# Tuning an antibody Fv against a bacterial DUF2147 protein

The target was a bacterial protein containing DUF2147, a domain of unknown function, and the sequence used may cover only one domain of it. The site combined a strand surface, including the aromatic and aliphatic side chains of isoleucine, phenylalanine, tyrosine and leucine, with the loops beside it.

Target sequence: MRKIGLAMLMVLTIATTCYAWDPTGMWGIEGRTDAKLKVNCLGNACSCSFQSAYGKFEATGYVKENKLLLVYNYLTKVSSNSYGFLVYERINDNRMVKKTLDPNGKVVGTDNWFRQ

Starting Fv: VH: EVQLVESGAEVKKPGASVKVSCKASGYNFERYLIHWVRQAPGQRLEWMGWILPINGNTKYSQKFQDRVTITRDTSASTAYMELSSLRSEDTAIYYCARGNRIVDFAFFPGSTDTMDYWGQGTLVTVSS VL: QSALTQPASVSGSPGQSITISCTGTSSDVGRYNGVSWFQQHPGKAPKLMLYDVSKRPSGVSSRFSGSKSGNTASLTISGLQAEDEADYYCSSETSDARYVFGGGTKLTVL

Backbone model:
């Protein structure tokens, strides 16, 4: 009787652990030394800052499962396609793959990223 | 139609400076790099630097970084390359060239930029 | 920045195929897919023939093809024609967002 109750309690406490991906931290692009991405997540809501030799941007986004979804704005003075979408897919805690999407959702680029 | 039109030929004395202009048309000037490349007579192409017109950021070749300044005027869709402390070995044709893709600060694909449209070249002659 | 290494000259007869090599390092040619090739006729500005290793701009003949293995990229011209006689330059972005050209290759059509 008591052994069964304790075993059920231990199973319930073990089974309640959920792992959510937290991409918070500093990331670099494989093969580039000038590029840095800072990710700061508070729950599922994230802010990102990126810097490279070409410039910097800020983005906001959302973490769902193994994906970090970002929306960014190129600049307000450009014509159509003044914004774009990024999808970072978790490979492991130290690696992710970025897919860059145009406004129609077409993948126009991919990059490998690593945690620094 | 994308066009890059450079300023006319220049003759300079050693120690002077030269400023070559590159007027762009037929595309969104602010979103594409402008590269500067030179070629001395009978010699190879040498990359000098680029500018991103929307923010004015530049990158220079290590060889030229102490003497070259690249600027732009976005309202005139024009880039400029100034080379100071001229020497006879600076006698060359100076080209501007447009980058082939929109620079997306969030986008770093597996491919890099290149130079798809070129100006006609500006001959700079440095002689005493 | 050192130039990428190209042979100084290559030659071929009409109808033959020739290959021009471009050797760099893991921080330029060996990086992602960023090698370009330019054709330059005497007195003319360079013309982009290939980018991203193997992609052709609109209007460039399919006789021009490209490949890369490790730190070496290659330009192949098949069905060689007299108008292919020119100087050929490769280029690559470096890991610090600078650019570098190869030393150039003079192609002679015999």
């Amino acid at each position: 009787m008591r052994k069964i109750g304790l075993a059920m309690l231990m199973v319930l406490t073990i089974a309640t652990t959920c792992y959510a991906w937290d991409p918070t931290g500093m990331w670099g692009i494989e093969g580039r030394t000038d590029a840095k991405l800072k990710v700061n997540c508070l729950g599922n809501a994230c802010s990102c800052s990126f810097q490279s030799a070409y410039g910097k941007f800020e983005a906001t986004g959302y973490v769902k499962e193994n994906k970090l979804l970002l929306v960014y704005n190129y600049l307000t003075k450009v014509s159509s396609n003044s914004y774009g979408f990024l999808v970072y897919e978790r490979i492991n805690d130290n690696r992710m793959v970025k897919k860059t999407l145009d406004p129609n959702g077409k993948v126009v680029g991919t990059d490998n990223w690593f945690r620094q | 139609e994308v066009q890059l039109v450079e300023s006319g030929a220049e003759v300079k004395k050693p120690g002077a400076s030269v400023k070559v202009s590159c007027k762009a048309s037929g595309y969104n000037f602010e979103r594409y790099l402008i590269h500067w490349v030179r070629q001395a007579p009978g010699q190879r192409l040498e990359w000098m630097g680029w500018i991103l017109p929307i923010n004015g950021n530049t990158k220079y070749s290590q060889k030229f970084q102490d003497r070259v300044t690249i600027t732009r005027d976005t309202s005139a869709s024009t880039a400029y390359m100034e080379l100071s402390s001229l020497r006879s070995e600076d006698t060359a044709i100076y080209y501007c060239a447009r980058g082939n893709r929109i620079v997306d600060f969030a986008f770093f694909p597996g491919s890099t930029d290149t130079m798809d449209y070129w100006g006609q070249g500006t001959l700079v002659t440095v002689s005493s | 920045q050192s130039a990428l290494t190209q042979p100084a000259s290559v030659s071929g007869s009409p109808g033959q195929s020739i290959t021009i090599s471009c050797t760099g390092t893991s921080s330029d040619v060996g990086r992602y897919n960023g090698v370009s090739w330019f054709q330059q006729h005497p007195g003319k500005a360079p013309k982009l023939m290939l980018y991203d290793v193997s992609k052709r701009p609109s209007g460039v003949s399919s006789r021009f093809s490209g490949s890369k293995s490790g730190n070496t990229a290659s330009l192949t011209i098949s069905g060689l024609q007299a108008e292919d006689e020119a100087d050929y330059y490769c280029s690559s972005e470096t890991s610090d967002a600078r650019y570098v050209f190869g030393g150039g290759t003079k192609l002679t059509v015999l």

Every structure and binding effect here was a computer's judgment of a predicted interface, and none was measured.

Numbering runs sequentially along each chain, without an antibody numbering scheme. Binder residues carry VH or VL, and unprefixed residues belong to the target. Each mutant was built from, and compared with, the best design so far, called the parent.

At the start, CDR-H3 lay across I29, F57, Y72, L86 and V108. CDR-H1 and CDR-H2 met the loop bearing Y54, while CDR-L3 reached R32 and Y54.

## 1. VH F105V

VH F105V was predicted to leave binding about the same. In CDR-H3, the phenylalanine had packed against K56 and F57, whereas the smaller valine sat against G55 and Y74. A backbone hydrogen bond to K98 passed from VH A106 to VH F108, and VH N57 picked up packing on Y54. The loop apparently traded one set of contacts for a comparable one, so an aromatic ring did not seem essential here. The starting design remained the parent.

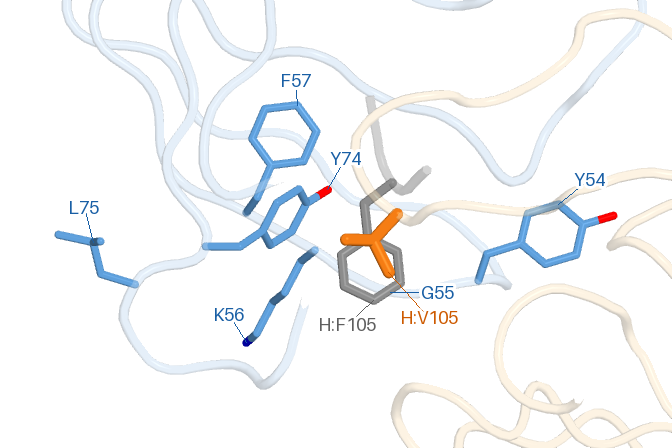
VH F105V near target G55, K56, F57 and Y74, with the old side chain gray, the new one orange and target residues blue. In every panel, a dashed line is a polar contact in that particular model; the discussion ignores those that don't recur across predictions.

## 2. VH L33Y and F107V

Introduced into the parent, VH L33Y and F107V produced a predicted loss in binding. VH L33, in CDR-H1, had rested on Y54, and VH F107, in CDR-H3, on T100 and V108. The mutant could not be placed on the target reliably, leaving no new contacts to read. Tyrosine may have crowded Y54, or valine may have been too short to cover the strands, but the pair did not separate those possibilities. Both swaps were dropped.

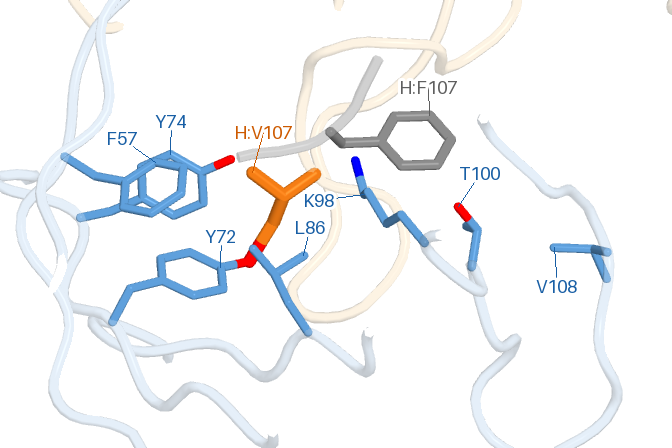
VH F107V with target Y72, L86, K98, T100 and V108.

## 3. VH F105Y and F107P

Introduced into the binder, VH F105Y and F107P gave a predicted affinity that was essentially conserved. The pose shifted, however. VH Y105 left K56 and F57 to pack on D102 and V108, with a backbone hydrogen bond to Y72, while VH P107 moved from T100 and V108 onto F57. The two positions had roughly exchanged surfaces.

VH D104 lost its hydrogen bond to Y72 and gained a backbone one to Y74. The VH V103 contact with Y54 and the VH A106 bond to K98 also went. Gains and losses seemed to cancel, and the parent stayed.

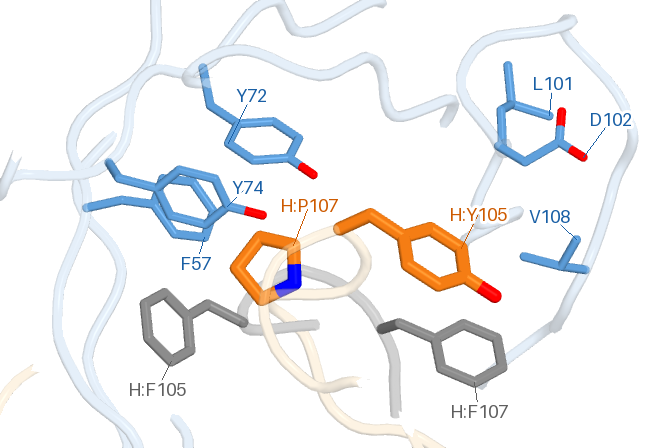
VH F105Y and F107P near target F57, Y72, D102 and V108, with the old binder laid onto the new pose.

## 4. VH V103I and D104H

VH V103I and D104H were predicted to make binding stronger. In CDR-H3, isoleucine kept the valine's packing on Y54 and offered an extra carbon. The aspartate had hydrogen-bonded to Y72, whereas histidine both hydrogen-bonded to Y74 and packed against it.

A polar ring plausibly suited this tyrosine-rich edge, since it can provide a bond and a flat packing face without a carboxylate's desolvation cost. Neither swap was tested alone, so the credit belonged to the pair. This mutant became the parent.

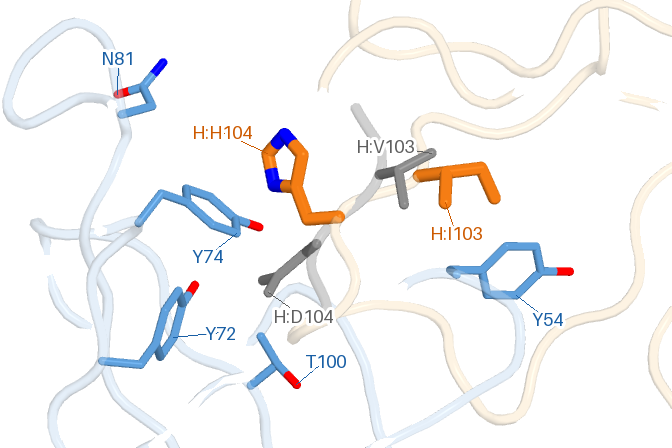
VH V103I and D104H with target Y54, Y72 and Y74.

## 5. VH W50V, I103E and H104R with VL E93Y

Put into the new parent, VH W50V, I103E and H104R with VL E93Y produced a large loss in predicted binding. No dependable pose emerged. Previously, VH W50 in CDR-H2 had covered A53 and Y54, VH I103 had packed on Y54, VH H104 had engaged Y74, and VL E93 in CDR-L3 had formed a salt bridge with R32.

The swaps shrank a large ring, put charges at two packing positions and removed the acid opposite R32. Any of these could have hurt, and none was kept.

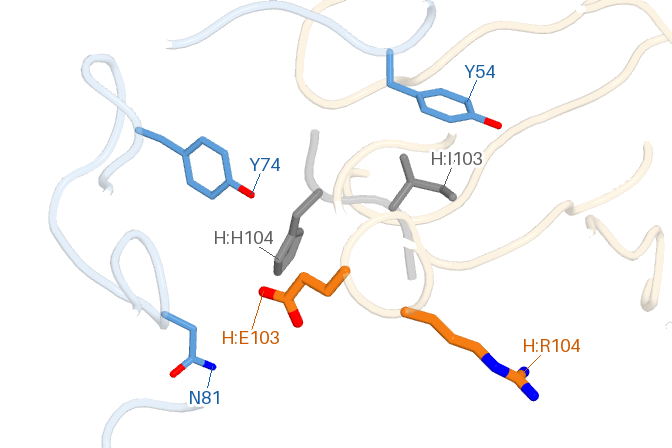
VH I103E and H104R near target Y54 and Y74, with the mutant laid onto the earlier design's pose.

## 6. VH F105L and G110D with VL Y32E and T94D

The combination of VH F105L and G110D with VL Y32E and T94D gave a modelled affinity close to the parent's. VH F105 had been touching G55, K56, F57 and Y74, and leucine packed on Y54 and Y74 instead. The new acids found little to do: VH D110 only grazed T110, and VL E32 and D94 had no stable partners.

VL S95 gained a backbone hydrogen bond with T33, and VH N57 switched its bond from the Y54 backbone to that of A53. Against that, VH H104 lost its packing on Y74, and VL R31 came near the similarly charged R32. These changes may have offset one another. The parent was unchanged.

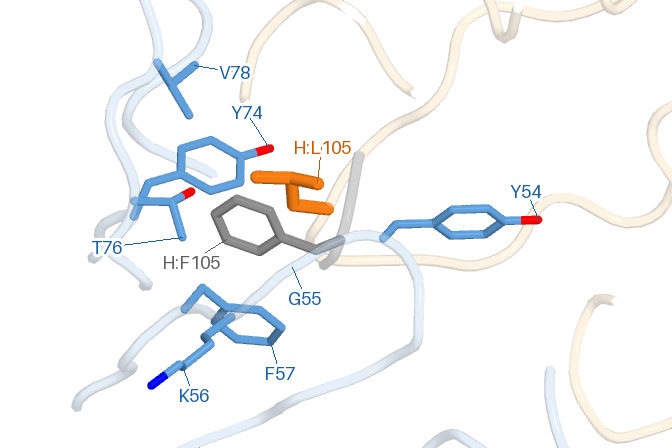
VH F105L with target Y54, G55, K56, F57 and Y74.

## 7. VL D96P

VL D96P made predicted binding weaker. This CDR-L3 aspartate had hydrogen-bonded to T33, while proline, lacking a polar side chain, just packed on D34. Although VL Y99 gained a bond to Y54, VH W50 lost A53, VH L52 lost Y54, and VH N55 lost its bond to the Y54 backbone. Proline's constrained backbone may have altered how the Fv sat, carrying the damage across to CDR-H2. The aspartate stayed.

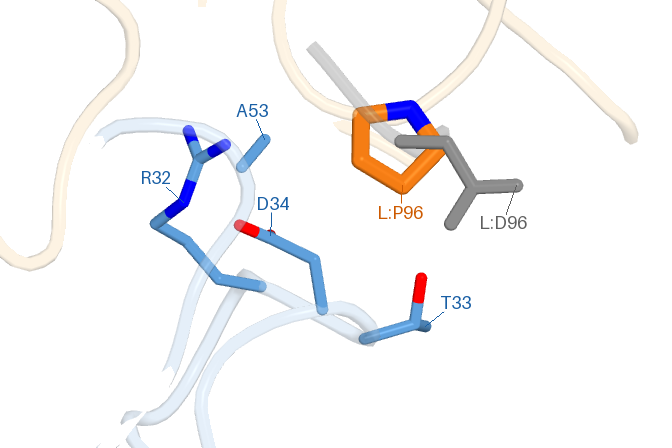
VL D96P with target R32, T33, D34 and A53.

## 8. VH L52F, A106K and S111V with VL A97L

Added to the parent, VH L52F, A106K and S111V with VL A97L caused a large predicted drop in binding. The resulting pose was too uncertain to interpret. VH L52 had packed on Y54 and VH A106 on F57 and Y72, while VH S111 and VL A97 had made only glancing contacts around R32.

All four side chains grew. A long, charged lysine in place of an alanine tucked against two aromatic rings was a reasonable suspect, but it was not isolated. The set was discarded.

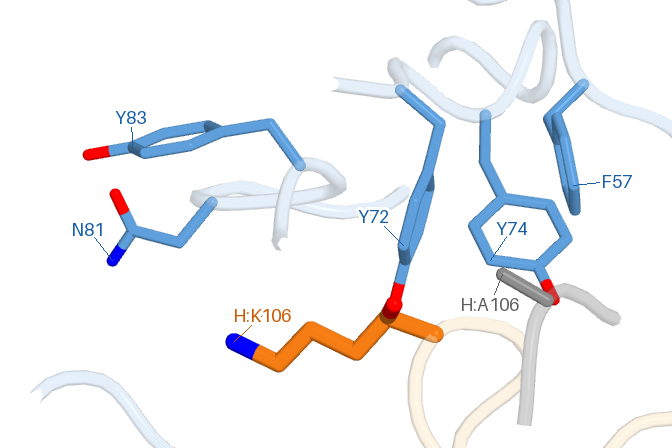
VH A106K with target F57, Y72 and Y74.

## 9. VH I54G, F107Y, F108Y and G110P

Introduced into the binder, VH I54G, F107Y, F108Y and G110P gave an improved predicted affinity. The biggest contact change was at VH 108 in CDR-H3. In this parent the phenylalanine had only brushed Y54, but tyrosine packed among I29, R32, A35, F50, S52 and Y54 and hydrogen-bonded to R32 and D34. A hydroxyl-tipped ring seemed well matched to a hydrophobic recess with a polar rim.

VH Y107 lay on T100 and V108, where phenylalanine had touched Y72 and T100. VH G54 barely reached V78, and VH P110 had no stable contact, though it may have stiffened the loop. Additional hydrogen bonds joined VH N57 to the A53 backbone, VL E93 to Y54, and the VL S95 backbone to T33. No swap could be credited alone, and all four entered the new parent.

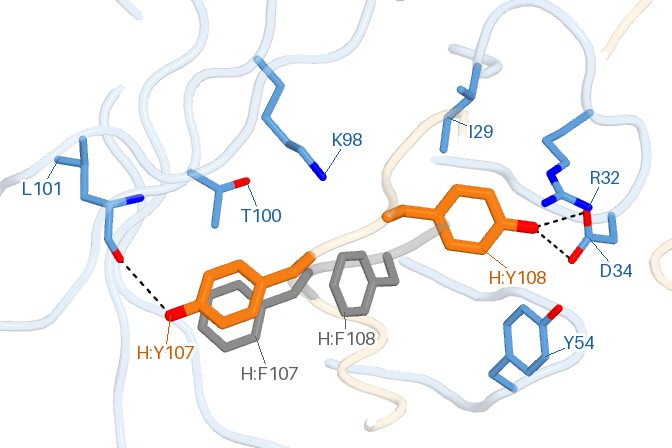
VH F107Y and F108Y with target I29, R32, D34, Y54 and T100.

## 10. VH L33Y, F105L and Y107N with VL S95T

VH L33Y, F105L and Y107N with VL S95T were predicted to make binding much weaker. VH Y33 still packed on Y54. VH L105 left the phenylalanine's place along Y54 to F57 for Y74 and V78, making a backbone bond to Y74. VH N107 lost T100 but packed on V108 and bonded to its backbone. VL T95 kept the T33 bonds and added packing on G31 and R32.

With further bonds gained by VH H104 and A106, the contacts did not explain so large a fall. As in mutant 2, tyrosine at VH 33 had come with a smaller residue at VH 107, leaving both under suspicion. Nothing was carried forward.

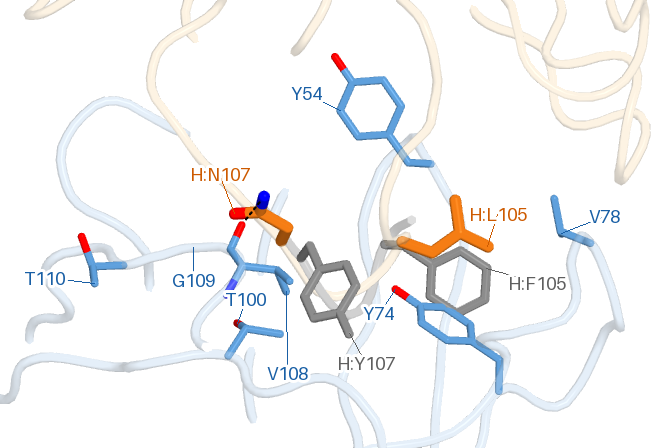
VH F105L and Y107N with target Y54, Y74, V78, T100 and V108.

## 11. VH N55D and F105T

In the same parent, VH N55D and F105T produced a loss in computed binding. VH N55 in CDR-H2 had hydrogen-bonded to the Y54 backbone, but aspartate, which lacks the amide donor, only skimmed T76. Threonine at VH 105 gave up the packing from Y54 through F57 and scarcely touched K56 and F57.

New Y54 contacts from VL A97 and Y99 evidently did not compensate. Since valine had been tolerated at VH 105 in an earlier parent, threonine's polarity or the lost CDR-H2 bond seemed likelier causes than size alone. Both swaps were dropped.

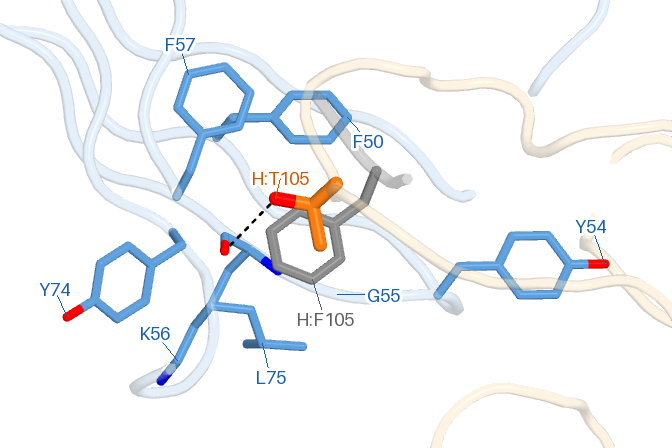
VH F105T with target Y54, G55, K56 and F57.

## 12. VH F105L

Introduced alone, VH F105L gave a predicted affinity that was improved. Leucine kept the phenylalanine's packing on Y54, G55 and F57, gave up K56, and added both packing and a backbone hydrogen bond with Y74. Nearby, VH P109 gained contact with D111.

A flexible aliphatic side chain may have let the loop settle closer among the target's rings. The same swap had been present in mutants 6 and 10, where its companions or a different parent could have masked the benefit. This mutant became the parent.

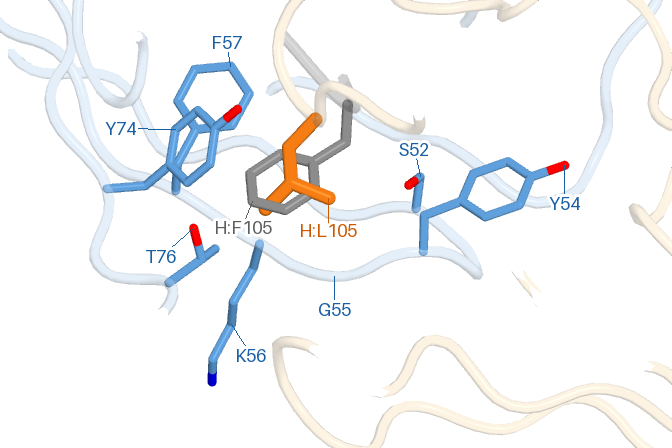
VH F105L with target Y54, G55, K56, F57 and Y74.

## 13. VL R31W, E93N, S95V and D96Y

VL R31W, E93N, S95V and D96Y made modelled binding far weaker. In CDR-L1, tryptophan extended the arginine's G31 contact to E30 and R32. In CDR-L3, VL N93 lost both the R32 salt bridge and the Y54 hydrogen bond. VL V95 packed on G31 but kept only the backbone-to-backbone bond with T33, and VL Y96 packed on T33, which aspartate had hardly touched in this parent.

CDR-H3 gained contacts with V78 and S79, but VH I103 lost Y54 and VH P109 lost I29. Extra hydrophobic bulk seemed a poor substitute for polar pairing on this charged loop. The parent was retained.

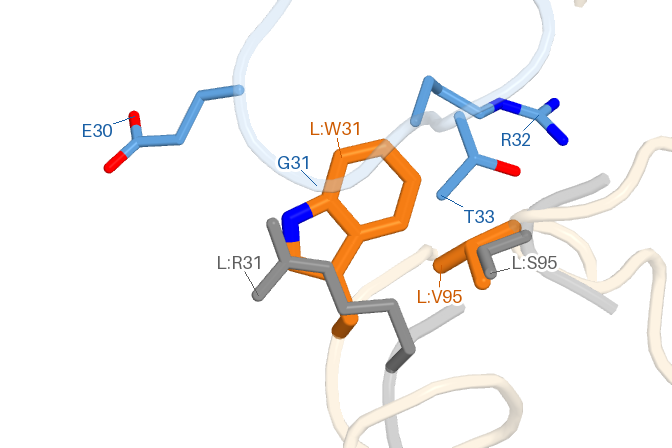
VL R31W and S95V with target E30, G31, R32 and T33.

## 14. VH L52S

Introduced into the parent, VH L52S produced a predicted loss in binding. The CDR-H2 leucine had packed on Y54, while the short, polar serine held no lasting target contact. VH I103 also came off Y54, suggesting that the side chains around that ring supported one another. Leucine was kept.

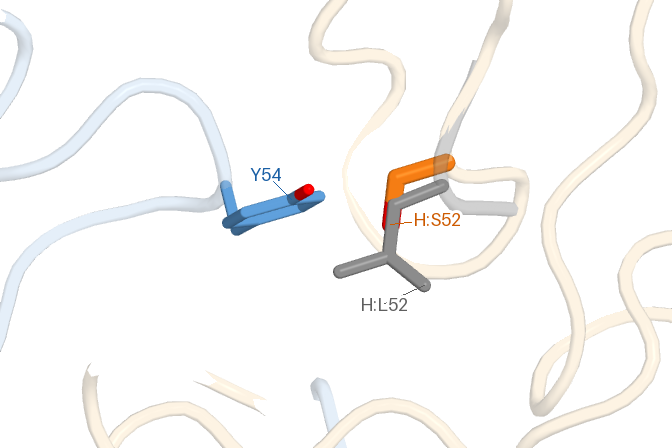
VH L52S with target Y54.

## 15. VH W50L

Placed in the binder, VH W50L gave a compromised predicted affinity. Tryptophan had covered A53 and Y54, and leucine reached only Y54. VH L52 and I103 lost their Y54 packing, and VH N57 lost its bond to the A53 backbone. New contacts from VH L105 to K56 and VL A97 to D34 did not make up the difference. The broad indole probably helped position the whole target loop, and it stayed.

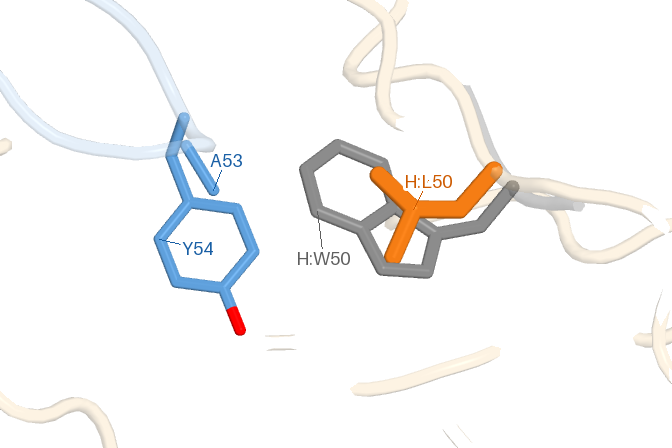
VH W50L with target A53 and Y54.

## What the predictions favored for this target

The best design overall was mutant 12, carrying VH I54G, V103I, D104H, F105L, F107Y, F108Y and G110P with an unchanged VL. Its predicted binding was far better than the start's, although the modelled interface was only moderately confident.

Final Fv: VH: EVQLVESGAEVKKPGASVKVSCKASGYNFERYLIHWVRQAPGQRLEWMGWILPGNGNTKYSQKFQDRVTITRDTSASTAYMELSSLRSEDTAIYYCARGNRIIHLAYYPPSTDTMDYWGQGTLVTVSS VL: QSALTQPASVSGSPGQSITISCTGTSSDVGRYNGVSWFQQHPGKAPKLMLYDVSKRPSGVSSRFSGSKSGNTASLTISGLQAEDEADYYCSSETSDARYVFGGGTKLTVL

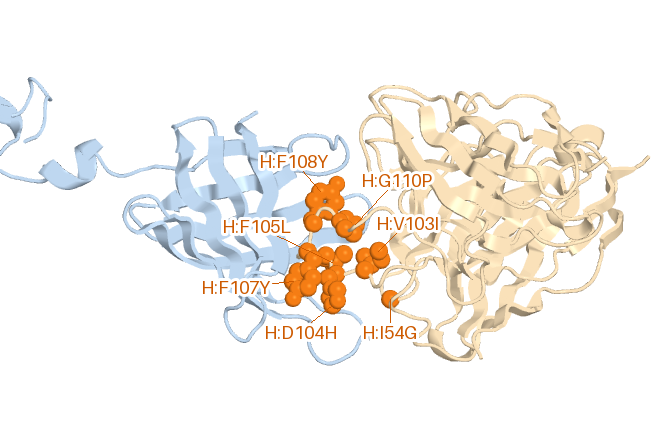
The whole final complex, with the target pale blue, the binder pale orange and side chains that differ from the start as orange spheres.

Above all, the predictions favored enclosing Y54. VH L33, W50, L52 and I103 supplied hydrophobic walls, while the amides of VH N55 and N57 bonded to the target loop's backbone. Single swaps gave the clearest support for a large ring at VH 50, leucine over serine at VH 52, and leucine over phenylalanine at VH 105, between Y54, F57 and Y74.

Evidence from grouped swaps favored histidine at VH 104, a small residue at VH 106 against F57 and Y72, tyrosine at VH 107 over T100 and V108, and tyrosine at VH 108 reaching R32 and D34. On the light chain, the favored pattern was polar, with VL E93 pairing with R32 and VL S95 bonding to T33.

The changes to avoid were shrinking VH W50 or L52 and putting proline at VL 96. Less certainly, the predictions also disfavored charges at hydrophobic CDR-H3 positions, tyrosine at VH 33, and replacing CDR-L3's polar contacts with hydrophobic bulk.